Target, an ArsR family transcriptional regulator from Cryobacterium: MARDDNLMMKHAPDRVALFQELFSAPSRVLVLRALLRKPLSYAELFDVIGDTMSRPAVHAALIDLRGMGYIEDDAPDGVVRRPQGTKFTARRDLVTRDFGQVLEFVLG

Starting antibody Fv: VH: QVQLVQSGAEVKKPGASVKVSCKAFGYTFTDYQIHWVRQAPGQGLEWVGWILPKDGSARYAQKFQGRVTMTRDTSISTAYMELSRLRSDDTAVYYCARASQRSPTSLTSWGQGTMVTVSS VL: DIQMTQSPSSVSASVGDRVTIACQASQYIGIRLNWYQQRPGKAPQLLIYAASNLQSGVPSRFSGSGSGTDFTLTINSLQPEDFATYYCQQWSISSSTFGGGTKLEIK

Computed backbone of the complex, before any changes:
Amino acid sequence: MARDDNLMMKHAPDRVALFQELFSAPSRVLVLRALLRKPLSYAELFDVIGDTMSRPAVHAALIDLRGMGYIEDDAPDGVVRRPQGTKFTARRDLVTRDFGQVLEFVLG
Amino acid sequence: QVQLVQSGAEVKKPGASVKVSCKAFGYTFTDYQIHWVRQAPGQGLEWVGWILPKDGSARYAQKFQGRVTMTRDTSISTAYMELSRLRSDDTAVYYCARASQRSPTSLTSWGQGTMVTVSS
Amino acid sequence: DIQMTQSPSSVSASVGDRVTIACQASQYIGIRLNWYQQRPGKAPQLLIYAASNLQSGVPSRFSGSGSGTDFTLTINSLQPEDFATYYCQQWSISSSTFGGGTKLEIK
């Protein structure tokens, strides 16, 4: 059931709708793209994309992507605040899975 | 079995703050968003915001921005919502609800609600 | 902010009737719409997610349809336990809005 449940999640209408909404904000796309290229700290991320987005916009996008499960960090479990220099990483496997679900939905 | 248990009713004066708790049972607390939804007497549902307990990331409805703070204590699997500068129209039942794994917006498990009364 | 308009605000019906409740979004939301049932004195319960998908444990007499801006909840062969208030909910990653509710009363 676990593997079959994951395959059903690939086609789940909730996930397709979420991904459509995710792409509607350029800030989320740019942050995700930067982190798919390599792990970055908040400061490094802002250095890469700060000319195109404000710090509040970068921060908001990061919160959204983490809340959706696409981004994780290397901070110790259970910390209240992340240490300075904590790296964020995009889950390429989950992004690929969910893009695949959207593509499969479109192709029928 | 997923269960959310909220703190008891509160009576507050205008200008005060209230902090409502929501203790989670039966699942991995850090993995799912907790949403807060309120309902004024005789009225409909109103979304307040969400928090992801893993890291404390939160989003608030624009109406509450600046007056609401959502926090959590992962050691006791408890989420909190604090609303400041209370006014009479903040009188409502406040619910916490857990999001689904499939969708962070499908609220599959709800607390029993906490009545907050704001009166002079 | 996206406004959600439910209609009617109340409906009176008999056991066995077919009831239709409408929800309209102020802008395109695709299928990002859920339906909830709230019995008096109780917390809401999820009925329908992503416009048309039945939540586990919900009777098959409930169905949802629509996409974009116009959505419908249908209850076939109304039962005594279905007399409650129904809410639609639109969602996005950063926010959510409920409709004003539709109270379903026994005739």

The site spanned two mainly helical stretches of the target, P13 to E21 and A60 to M68, along with a loop from D77 to R82 and a helix carrying R97 and D98. Numbering is sequential along each chain; antibody residues are marked heavy or light, and unmarked residues are the target's. All structures and outcomes were computed, and none was confirmed by experiment.

The first candidate, heavy Q33→Y, was predicted to bind less tightly than the starting design. The glutamine, in CDR-H1, had hydrogen-bonded to the backbone of G67. The tyrosine variant could not be placed reliably, so what the new ring did there remained unclear.

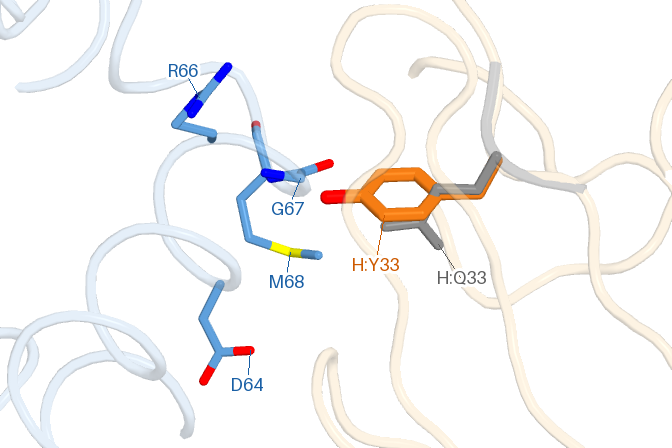
Heavy Q33→Y is overlaid on the earlier pose near R66, G67 and M68, with the old side chain gray, the new one orange and target residues blue. These views use one predicted model apiece and draw its polar contacts as dashes; a bond that most other predictions lack is treated as absent in the text.

Once light I93→A was introduced, the antibody became a weaker binder in the model. This CDR-L3 isoleucine had bridged both helical stretches, touching L18, E21, L22, R28, D64 and M68, while its backbone hydrogen-bonded to E21. No dependable structure emerged for alanine, but a methyl group was probably too small to fill that space.

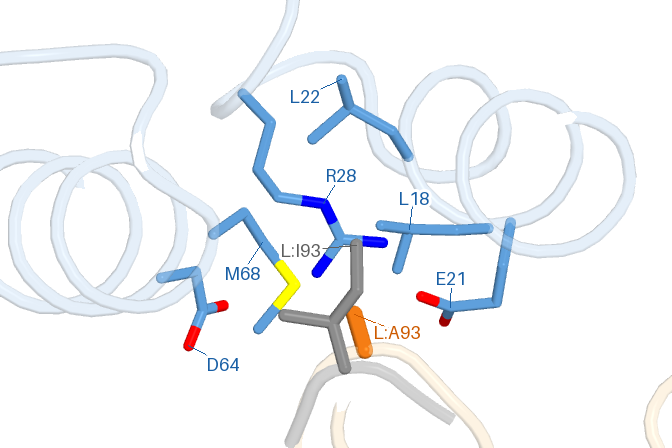
Light I93→A is overlaid on the earlier pose among L18, E21, L22, R28, D64 and M68.

Weaker binding was computed for light R32→Y. The CDR-L1 arginine had rested against E21, and the variant's placement was uncertain. A flexible, positive side chain may have suited that acidic neighbor better than a rigid ring.

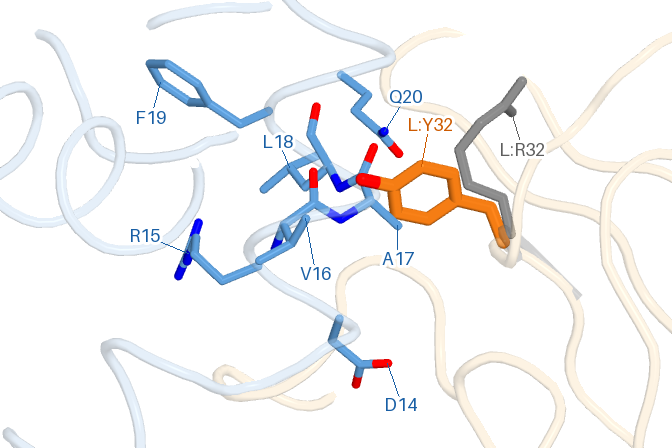
Light R32→Y is overlaid on the earlier pose beside target residues D14 to Q20.

The heavy S103→T candidate was predicted to engage the target more strongly than the starting design, and it became the running best. Serine, in CDR-H3, had lain against D14; threonine hydrogen-bonded to R15 and met L18 and M68. Its extra methyl plausibly suited those hydrophobic residues while its hydroxyl remained available. The antibody also shifted: heavy L52 reached G67, and heavy K54 paired with E72 but approached the like-charged R91. Heavy D55 lost its salt bridge to R82, and heavy P104 left L18 and M68.

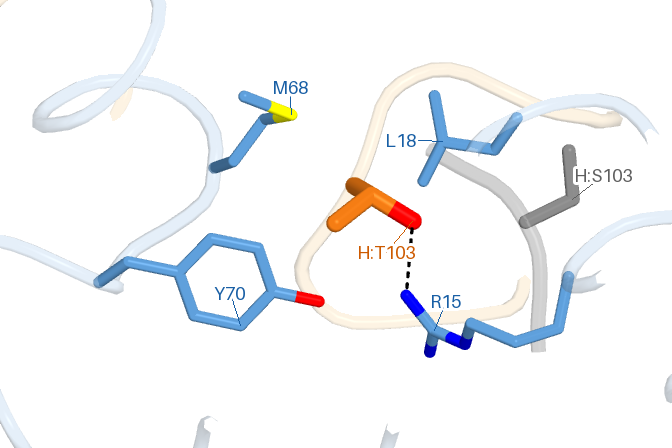
Heavy S103→T is shown near R15, L18, M68 and Y70, with the old binder overlaid on the new pose.

Heavy Q33→F improved modelled binding and was carried forward. The hydrogen bond to G67 gave way to a ring lying against that glycine, whose lack of a side chain leaves the backbone accessible. In another shift, heavy W50 gained I63, heavy L52 moved from G67 to R66, and heavy K54 left E72 and R91 to pair with D77. Tyrosine's earlier loss might reflect its hydroxyl, although it had been tried before heavy T103 was present.

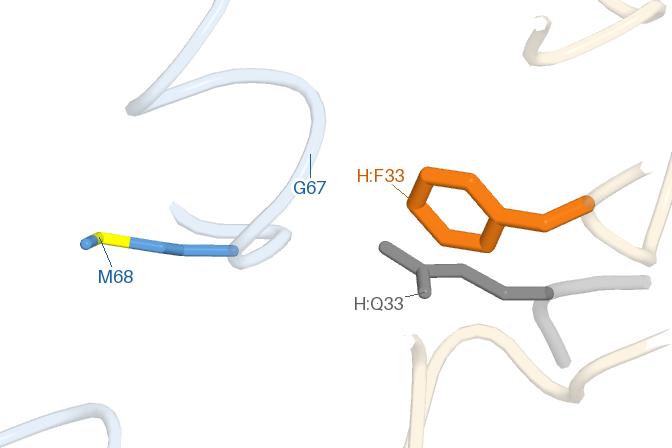
Heavy Q33→F is shown beside G67 and M68.

Predicted binding after heavy Y32→V was much weaker. This CDR-H1 tyrosine had made no lasting target contact, and the valine variant had no reliable placement, so contacts did not explain the loss. The ring may have supported the loop's shape.

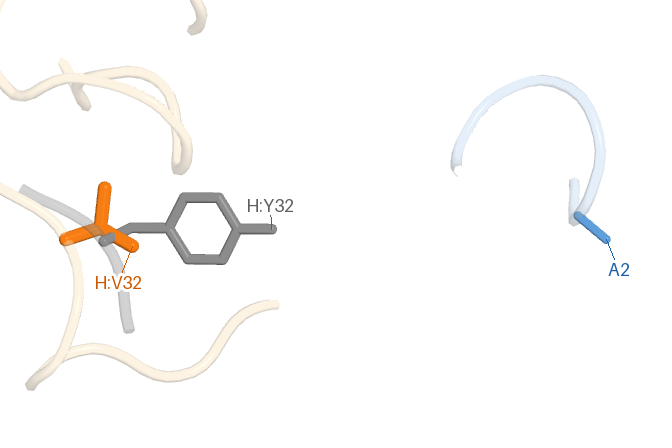
Heavy Y32→V is shown with target A2.

The light A50→H candidate was expected to bind far less tightly than the running best. The CDR-L2 alanine had sat against P13. With histidine the complex could not be modelled with confidence, perhaps because the spot had little room for a ring.

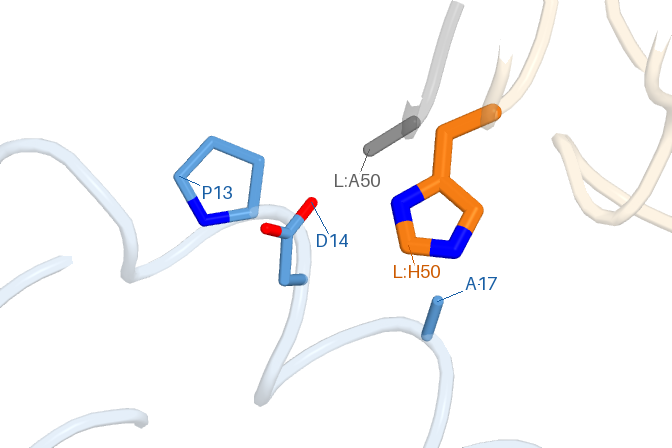
Light A50→H is shown near P13, D14 and A17.

With heavy K54→R in CDR-H2, the antibody became a weaker predicted binder. Arginine kept the salt bridge to D77 and the backbone hydrogen bond to G78, but lost lysine's close packing against D77. Elsewhere, heavy T105 gained D14 and light I31 lost P13. Shape apparently mattered here as well as charge.

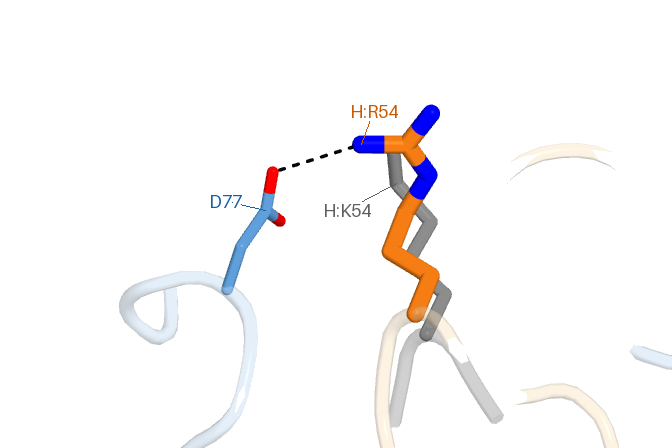
Heavy K54→R is shown beside D77.

Much weaker binding was computed for heavy Q101→D. The CDR-H3 glutamine had hydrogen-bonded through its backbone to R15, whereas aspartate held no consistent contact. Heavy R59 gained contacts with A60, but heavy K54 lost its D77 salt bridge, heavy T74 left G78, and light I31 left P13. The swap seemed to disturb the fit well beyond its own loop.

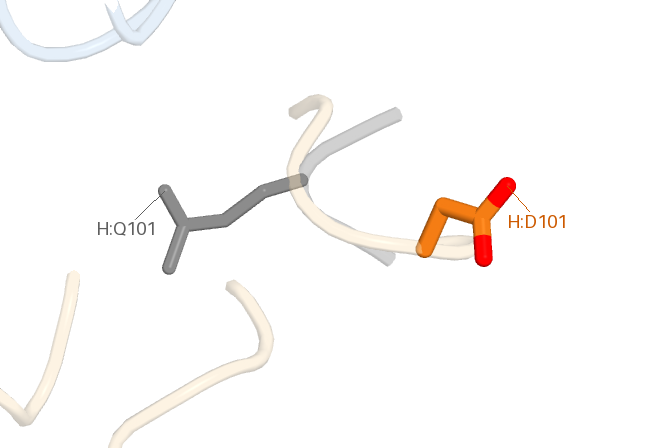
Heavy Q101→D is shown with the old binder overlaid on the new pose and no target residue near enough to draw.

The heavy S57→R candidate engaged the target far less strongly in the model than the running best did. The CDR-H2 serine had only grazed I63, R66 and R82, and arginine gave no trustworthy arrangement. Crowding and repulsion from the two target arginines were both plausible causes.

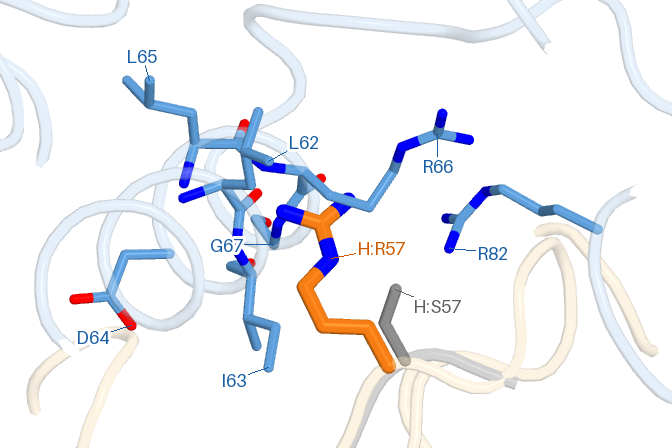
Heavy S57→R is overlaid on the earlier pose near I63, R66 and R82.

Heavy R102→Y sharply impaired predicted binding. This CDR-H3 arginine had lain along R15 and hydrogen-bonded to it through the backbone. The variant's position was unresolved, but a stiff ring may have been unable to follow the same path.

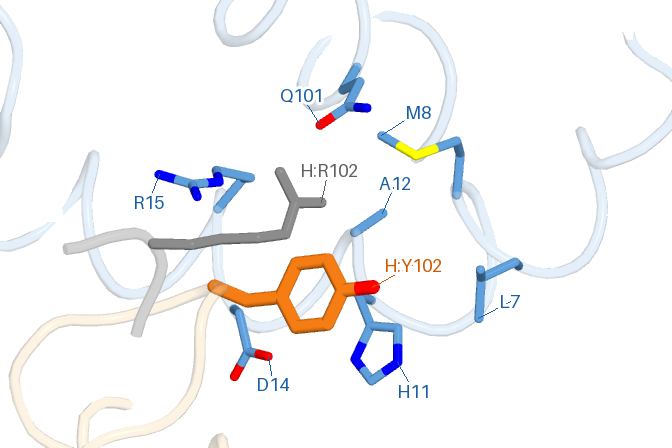
Heavy R102→Y is shown near H11, D14, R15 and target Q101.

Modelled binding after heavy R102→T was also much weaker. Threonine merely brushed H11, D14 and R15, giving up both the packing and the backbone hydrogen bond with R15. New contacts from light I31 to A17 and light Y49 to D14 evidently did not compensate.

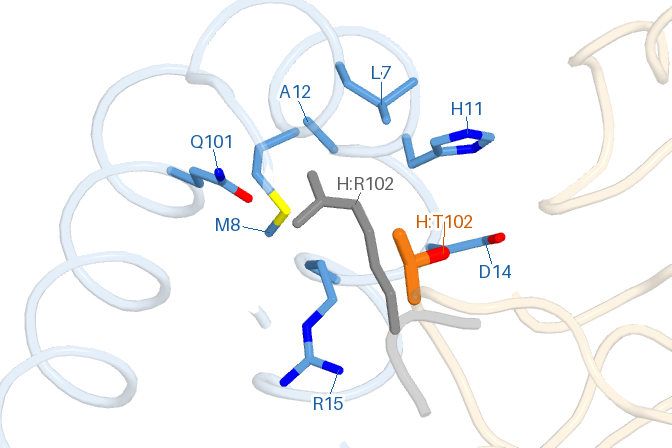
Heavy R102→T is shown near H11, D14 and R15.

The heavy S106→R candidate was predicted to bind far more tightly than the running best, and replaced it. Serine had made no persistent contact from this CDR-H3 position, while arginine formed a salt bridge with D14. Its reach and charge probably accounted for the gain, which came even though heavy R102 now sat close to the like-charged R15.

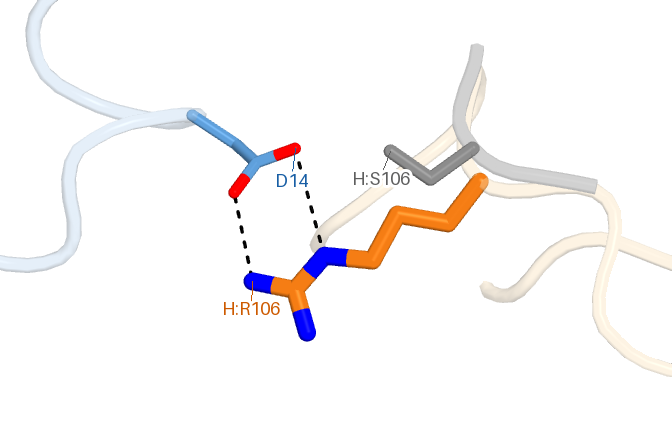
Heavy S106→R is shown beside D14.

Once heavy R102→V was introduced, the antibody became a much weaker binder in the prediction. In the running best, this arginine made a salt bridge to D98 as well as its R15 contacts, despite the nearby positive charges of R15 and R97. Valine kept only the packing against R15. Heavy W50 lost G67 and heavy K54 packed less closely with D77, while new contacts formed at I63 and D14. All three replacements suggested a need for arginine's length, and perhaps its charge.

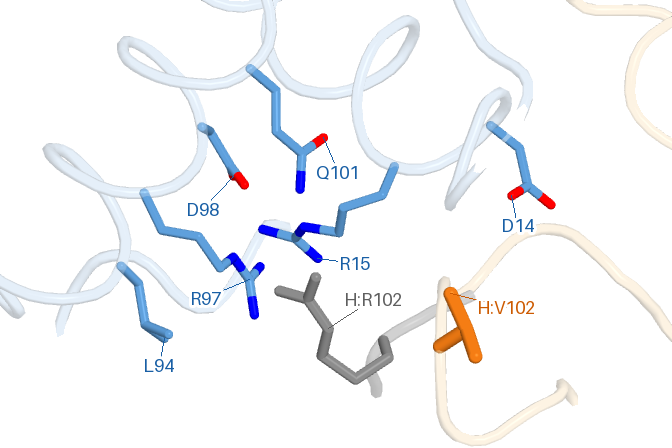
Heavy R102→V is shown near R15, L94, R97 and D98.

Essentially unaltered binding was computed for light I31→L, and the swap was not kept. The CDR-L1 isoleucine had leaned on P13, whereas leucine only skimmed F105; heavy R102 picked up H11. The P13 contact from this position appeared dispensable, or was offset by the new one.

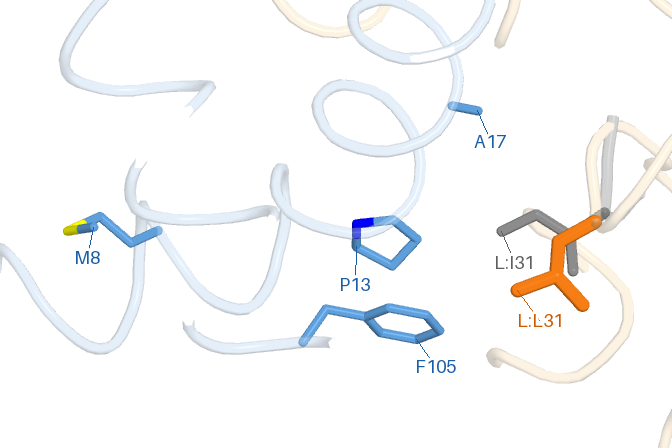
Light I31→L is shown among M8, P13, A17 and F105.

The heavy R106→A candidate was predicted to engage the target far less strongly than the running best. Alanine lost the D14 salt bridge and found no stable partner. Heavy S57 gained I63, but heavy W50, heavy K54 and heavy R59 lost packing against G67, D77 and I63, respectively. Alanine and serine both fell well short of arginine, supporting the importance of the charge pair.

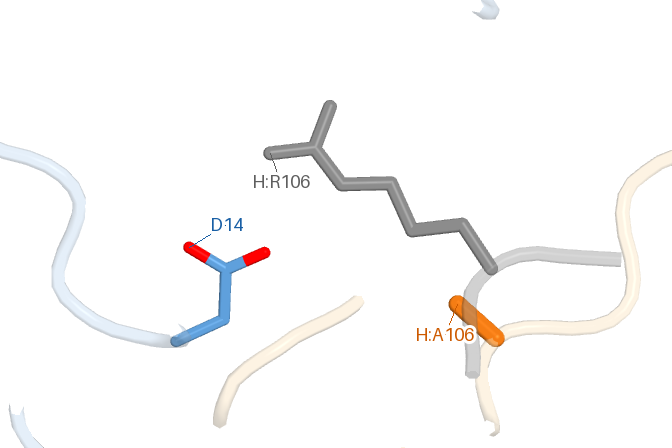
Heavy R106→A is shown beside D14.

The best design overall carried heavy Q33→F/S103→T/S106→R and was predicted to bind far more tightly than the start, with a confidently modelled interface: VH: QVQLVQSGAEVKKPGASVKVSCKAFGYTFTDYFIHWVRQAPGQGLEWVGWILPKDGSARYAQKFQGRVTMTRDTSISTAYMELSRLRSDDTAVYYCARASQRTPTRLTSWGQGTMVTVSS VL: DIQMTQSPSSVSASVGDRVTIACQASQYIGIRLNWYQQRPGKAPQLLIYAASNLQSGVPSRFSGSGSGTDFTLTINSLQPEDFATYYCQQWSISSSTFGGGTKLEIK

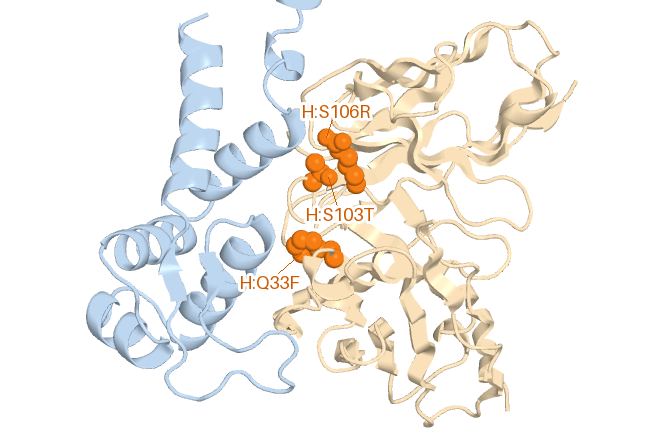
The whole final complex is shown with the target pale blue, the antibody pale orange and the side chains of heavy Q33→F/S103→T/S106→R as orange spheres.

Against this target, the predictions favored long, positive side chains that reached acidic residues: heavy R106 for D14, heavy R102 for D98 while lying along R15, and heavy K54, in preference to arginine, for D77. They also favored a phenyl ring at heavy 33 against G67, threonine over serine at heavy 103, which ended up against D14, and a substantial hydrophobic residue at light 93 between L18 and M68. Heavy D55 and heavy R59 supplied further salt bridges, and heavy W50 and light W91 aromatic packing, though none of these was varied.

The predictions disfavored enlarging light A50 to histidine or heavy S57 to arginine, and placing tyrosine at heavy 33, heavy 102 or light 32. They also favored keeping heavy Y32 and heavy Q101, where the swaps tried were costly despite little direct contact with the target.